# Shaping a minibinder for a PepSY-like protein

The target is a putative beta-lactamase-inhibitor-like, PepSY-like domain-containing protein from Sodaliphilus pleomorphus, and the sequence here may be just one domain of it. The binding site combines a hydrophobic loop with several arginines and lysines.

Target sequence: MALLGVLAYQTPAIAGNDKPITVRELPARAKQVVNTHFRGKNVAVVTVERQFVGKSYDVVFASGEKLEFDRNGNWTEIDCKKSRVPAALVPSAIKNYVRKNYSGATIVQIEKARSGYEVQLSTGLELTFNKNFKVIDIDT

Starting minibinder, 63 residues: MKLTLVEQFKIVLKQSIIKAKNEEGLSNAEIIDMVKDMSLDFAEYVADKLEDGEITEEEVVGQ

The binder's first two helices gather around the target's Phe52 and Val53, while acidic side chains on helix 2 pair with the target's Lys19, Arg50, Lys55 and Arg71. All structures and binding outcomes here are computed predictions, with no experiments behind them. Each step modifies the baseline, the best design so far, and residues belong to the binder unless identified as the target's.

## 1. Positions 37, 41 and 42

Is binding unaffected by glutamate in place of Asp37, threonine in place of Asp41 and tyrosine in place of Phe42? No, predicted binding drops.

Asp37 hydrogen-bonds to target Asn72, Asp41 engages target Gly54 and Arg71, and Phe42 rests on target Phe52. Disturbing any of these could be responsible.

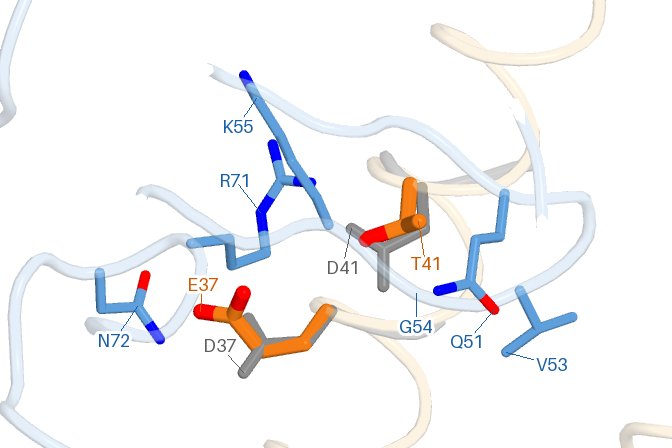
Substitutions at 37 and 41, overlaid on the earlier pose near target Gly54, Arg71 and Asn72, with old side chains gray, new ones orange and target residues blue. Dashes in these pictures mark polar contacts in a single prediction; a bond that most other predictions lack is treated as absent in the text.

## 2. Position 45

Would arginine in place of Tyr45 make the design bind less well? Yes, it is predicted to.

The tyrosine lies against target Gln51 and Phe52. A flexible, charged side chain is probably a poor replacement for an aromatic ring here.

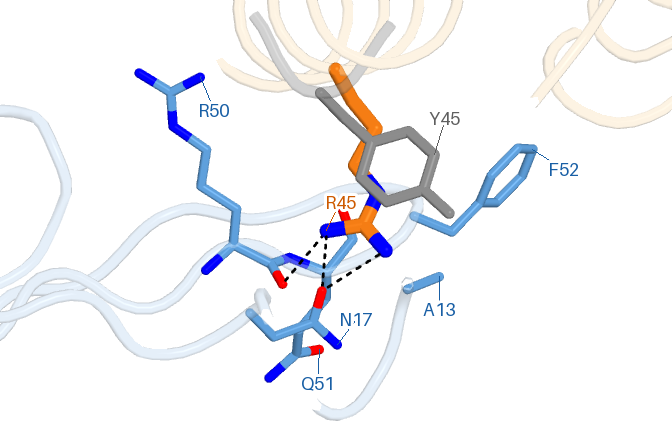
Arginine in place of Tyr45, near target Arg50, Gln51 and Phe52.

## 3. Position 5

Is binding impaired by methionine in place of Leu5? No, it is preserved in the prediction.

Both hydrophobic side chains reach target Phe52 from helix 1, and Phe9 now touches that ring too. Without a clear gain, the baseline keeps leucine.

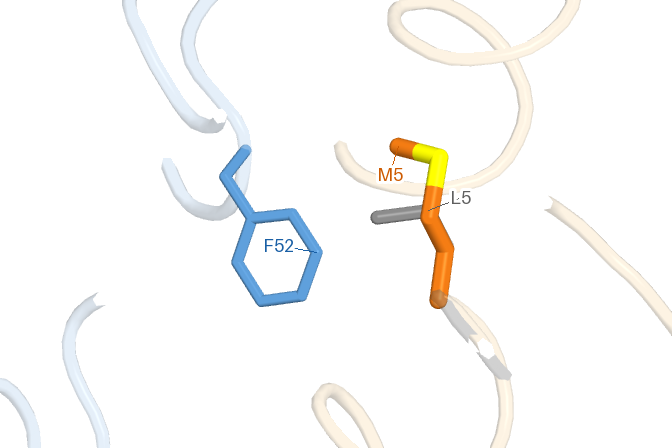
Methionine in place of Leu5 beside target Phe52, with the old binder overlaid on the new pose.

## 4. Position 40

Does phenylalanine in place of Leu40 hold the target more firmly? No, the modelled hold is weaker.

Leu40, on helix 2, sits against target Arg71. A larger, rigid ring may fit poorly there, although the variant cannot be placed reliably enough to tell.

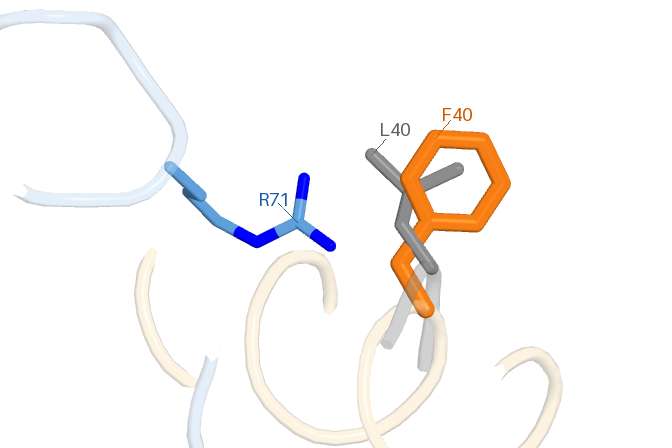
Phenylalanine in place of Leu40, beside target Arg71.

## 5. Positions 12, 24 and 37

Is it true that leucine in place of Val12, lysine in place of Glu24 and asparagine in place of Asp37 leave binding unchanged? No, computed binding falls.

Val12 contacts target Phe52, Glu24 grazes target Arg114 and Lys131, and Asp37 meets target Arg71 and Asn72. Extra bulk at 12, or a more positive charge facing a basic surface, could explain the loss.

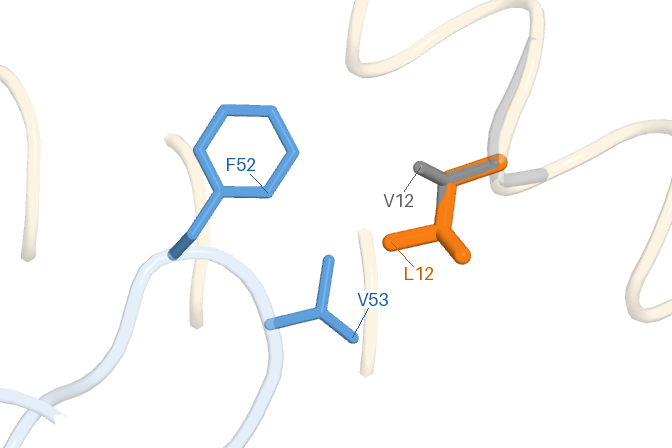
Leucine in place of Val12, overlaid on the earlier pose near target Phe52 and Val53.

## 6. Positions 8, 44 and 49

Would a variant with arginine in place of Gln8, aspartate in place of Glu44 and tyrosine in place of Lys49 bind less well? Yes, weaker binding is expected.

Gln8 touches target Phe52, and Lys49 only brushes target Asn17. Glu44 forms salt bridges with target Arg50, Lys55 and Arg71, which the shorter aspartate may struggle to reach, though its effect is not isolated.

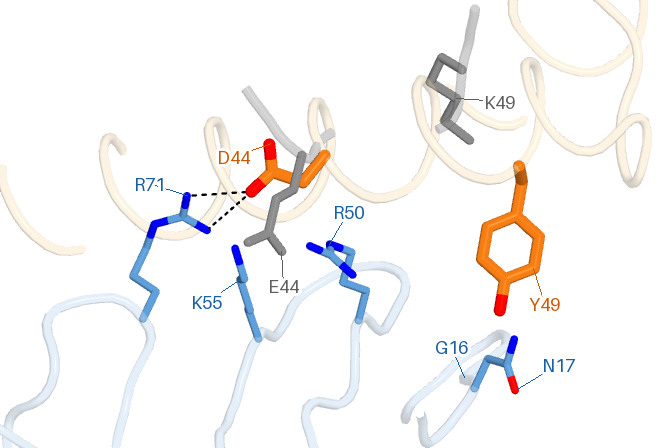
Aspartate in place of Glu44 and tyrosine in place of Lys49, near target Asn17, Arg50, Lys55 and Arg71.

## 7. Position 49

Is binding impaired by leucine in place of Lys49? Yes, the prediction says it is.

This helix 2 lysine makes only glancing contact with target Asn17, so its contacts do not explain the loss.

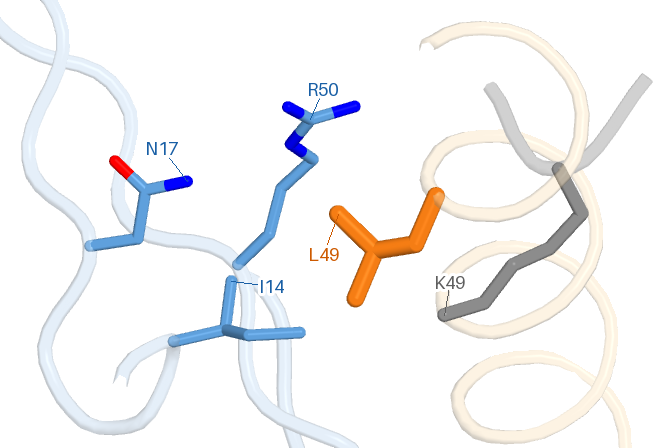
Leucine in place of Lys49, near target Ile14, Asn17 and Arg50.

## 8. Position 41

Does methionine in place of Asp41 give a firmer grip? No, the predicted grip is looser.

Asp41 hydrogen-bonds to the backbone of target Gly54 and forms a salt bridge with target Arg71. Methionine can reproduce neither well, which suggests that this spot needs a polar group.

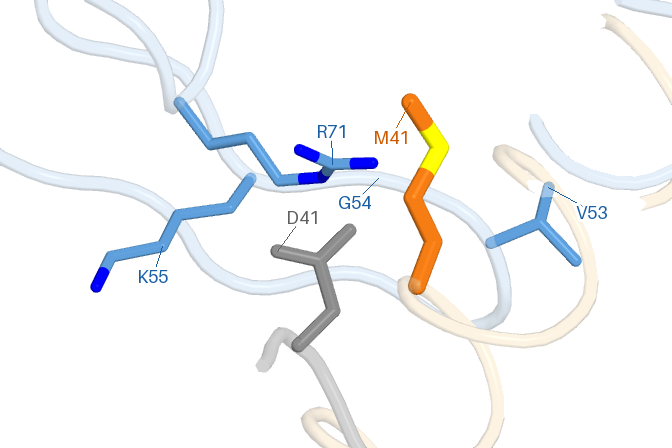
Methionine in place of Asp41, near target Val53, Gly54, Lys55 and Arg71.

## 9. Positions 6, 40 and 52

Is binding unaffected by alanine in place of Val6, glutamate in place of Leu40 and asparagine in place of Asp52? No, modelled binding declines.

Val6 has no lasting target contact, but Leu40 leans on target Arg71 and Asp52 pairs with target Lys19. Losing that packing or that salt bridge could be the cause.

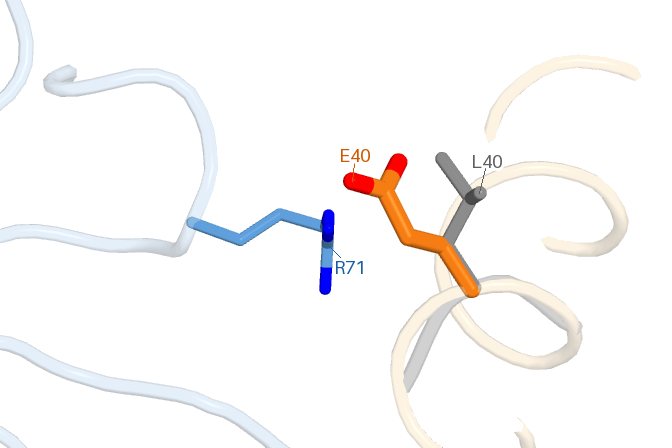
Glutamate in place of Leu40, overlaid on the earlier pose beside target Arg71.

## 10. Position 41

Would asparagine in place of Asp41 make the design bind less well? No, it is predicted to bind far better, and this becomes the baseline.

The salt bridge to target Arg71 becomes a hydrogen bond, and the backbone hydrogen bond moves from target Gly54 to target Val53. Asn41 nestles against both of those loop residues and target Lys55. On helix 1, Phe9 gains contact with target Phe52, and Val12 with target Val53.

Asparagine is about the size of aspartate, but its amide can donate hydrogen bonds as well as accept them. That may suit the loop's backbone and let both helices settle closer.

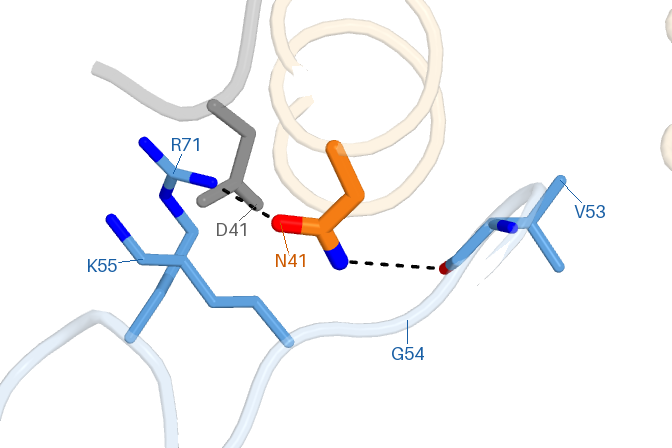
Asparagine in place of Asp41, near target Val53, Gly54, Lys55 and Arg71.

## 11. Positions 5, 24 and 59

Is binding impaired by isoleucine in place of Leu5, leucine in place of Glu24 and arginine in place of Glu59? Not at all: predicted binding is enhanced, and all three join the baseline.

Position 5 still touches target Phe52, position 24 still touches target Ser115, and position 59, on helix 3, has no stable contact. Elsewhere, Asp33 gains a salt bridge to target Arg114, while Asp37 comes close to the like charge of target Asp70. The new bridge may help, but no single substitution can take the credit.

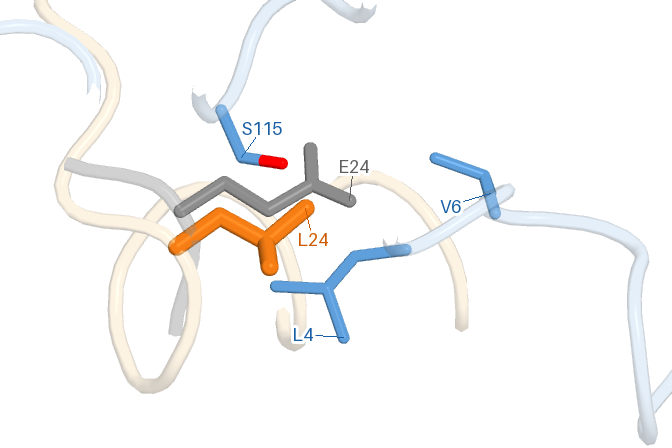
Leucine in place of Glu24, near target Leu4, Val6 and Ser115.

## 12. Position 30

Does aspartate in place of Glu30 leave the target more firmly bound? No, it is predicted to be held about as firmly.

The shorter acid on helix 2 keeps the salt bridge to target Lys131, and Leu26 picks up contact with target Ser115. The baseline retains Glu30.

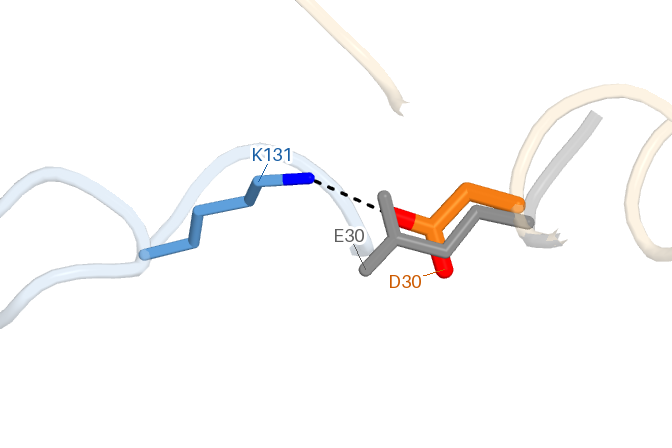
Aspartate in place of Glu30, beside target Lys131.

## 13. Position 24

Is it true that glutamine in place of Leu24 leaves binding unaffected? Yes, computed binding is essentially the same, and leucine stays.

Either side chain rests against target Ser115, so this contact does not seem to require a hydrophobic residue.

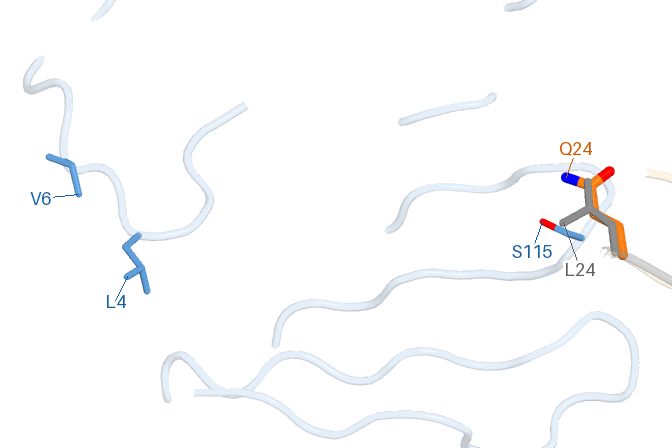
Glutamine in place of Leu24, near target Leu4, Val6 and Ser115.

## 14. Position 40

Would the variant with glutamate in place of Leu40, now alone, bind less well? Yes, far less well in the prediction.

An acid beside target Arg71 sounds attractive, but arginine also has a hydrocarbon stem. Leucine probably supplies a snug nonpolar fit that neither glutamate nor the bulkier phenylalanine matches.

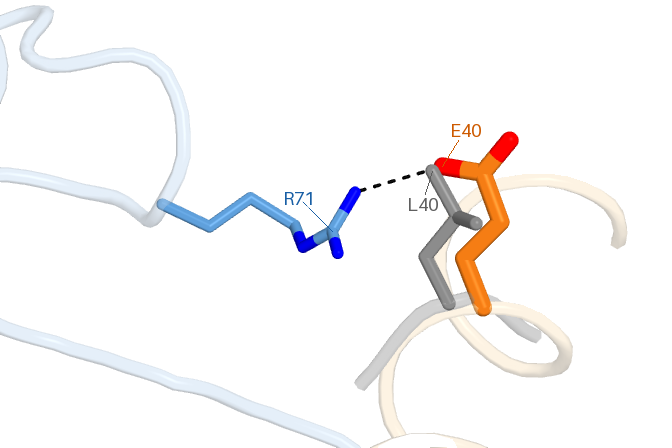
Glutamate in place of Leu40, beside target Arg71.

## 15. Positions 9, 15 and 24

Is binding impaired by glutamate in place of both Phe9 and Gln15, plus glutamine in place of Leu24? Yes, modelled binding is severely impaired.

Gln15 has no regular target contact, and glutamine at 24 is tolerated alone. Suspicion therefore falls on position 9, where a charge replaces a ring that meets target Phe52 and Val53.

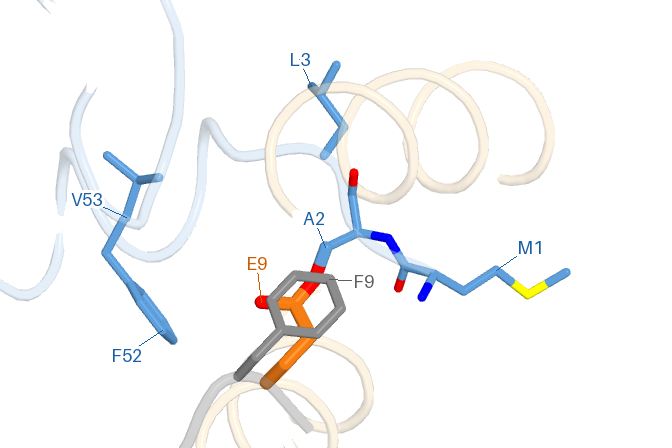
Glutamate in place of Phe9, near target Leu3, Phe52 and Val53.

## 16. Positions 15, 33 and 44

Is the target held more firmly with lysine in place of Gln15, alanine in place of Asp33 and glutamine in place of Glu44? No, the expected hold is much weaker.

Gln15 has no steady contact to lose, but Asp33 pairs with target Arg114, and Glu44 with target Arg50, Lys55 and Arg71. Neutralizing both acids plausibly explains the loss, though their shares are unknown.

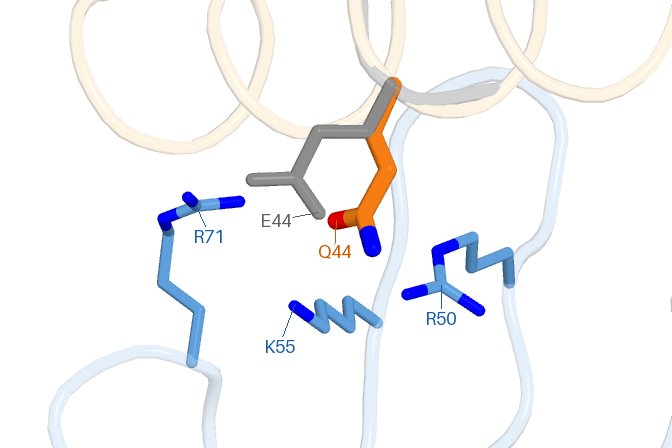
Glutamine in place of Glu44, overlaid on the earlier pose near target Arg50, Lys55 and Arg71.

## 17. Position 49

Does tyrosine in place of Lys49, by itself, leave binding unchanged? No, predicted binding drops sharply.

Lys49 merely skims target Ala15 and Asn17, so again the contacts offer no explanation. The lysine may matter to the binder's own structure.

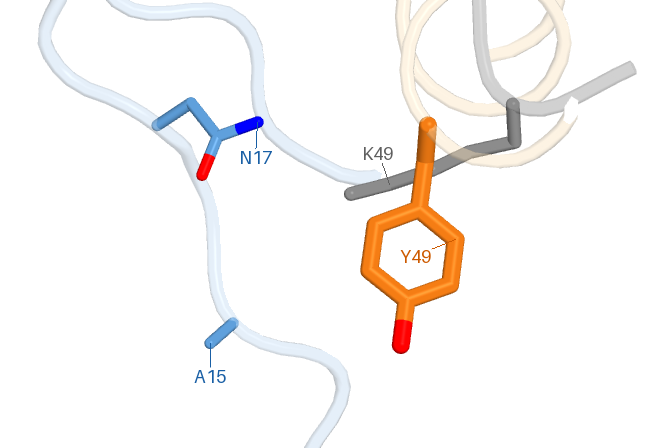
Tyrosine in place of Lys49, overlaid on the earlier pose near target Ala15 and Asn17.

## 18. Positions 24, 26 and 44

Would the design bind less well with alanine in place of both Leu24 and Leu26, and tryptophan in place of Glu44? Yes, computed binding is far weaker.

The alanines shorten side chains that touch target Ser115 and Arg114, while tryptophan puts a large neutral ring where Glu44 makes its salt bridges. Any of these could contribute.

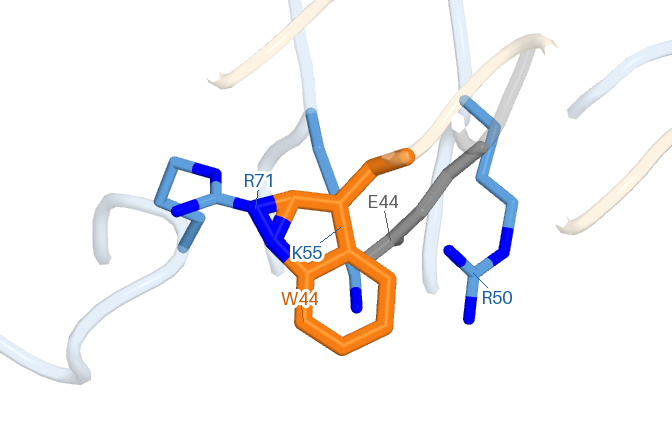
Tryptophan in place of Glu44, near target Arg50, Lys55 and Arg71.

## 19. Positions 23, 33 and 41

Is binding impaired by aspartate in place of Glu23, histidine in place of Asp33 and leucine in place of Asn41? Yes, the predicted loss is large.

Glu23 has no consistent target contact. Histidine removes the acid paired with target Arg114, and leucine cannot make Asn41's hydrogen bonds to target Val53 and Arg71, so these two are the likelier causes.

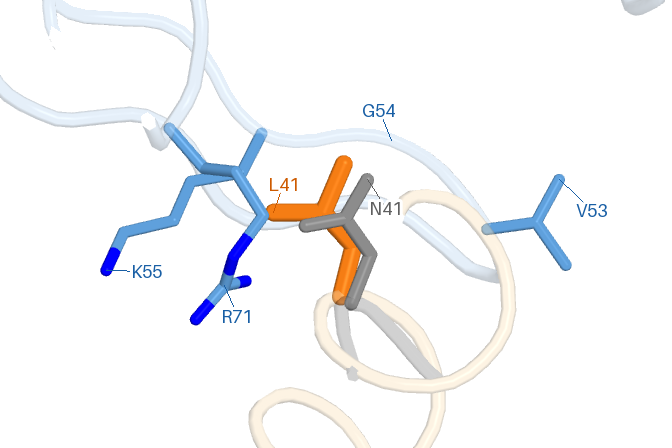
Leucine in place of Asn41, overlaid on the earlier pose near target Val53, Gly54, Lys55 and Arg71.

## What this target wants

The best design overall comes from step 11 and carries Ile5, Leu24, Asn41 and Arg59. It is predicted to bind far better than the start, with a confidently modelled interface.

Final sequence: MKLTIVEQFKIVLKQSIIKAKNELGLSNAEIIDMVKDMSLNFAEYVADKLEDGEITEERVVGQ

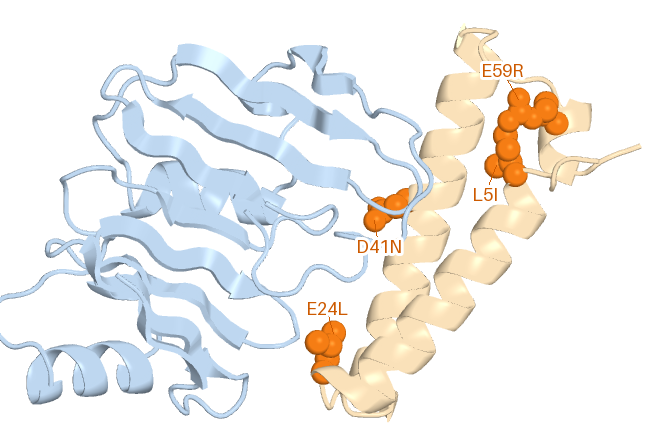
The final complex, with the target pale blue, the binder pale orange and side chains that differ from the start as orange spheres.

The predictions favor a largely hydrophobic cradle for target Phe52 and Val53, built from Ile5, Gln8, Phe9, Val12, Met38, Phe42 and Tyr45. Beside it, they favor a small amide at 41 that hydrogen-bonds to the target's loop backbone and Arg71, the one gain traced to a single substitution. Leucine is preferred at 40, against the same arginine.

Along helix 2, the favored design matches acids to the target's basic residues: Glu30 to target Lys131, Asp33 and Asp37 to target Arg114, Glu44 to target Arg50, Lys55 and Arg71, and Asp48 to target Lys19.

There is some freedom, with methionine tolerated at 5, glutamine at 24 and aspartate at 30. Single substitutions argue against phenylalanine or glutamate at 40, methionine at 41, arginine at 45, and leucine or tyrosine in place of Lys49. With less certainty, because the substitutions come in groups, the predictions also favor keeping charge out of position 9 and leaving Asp33 and Glu44 intact.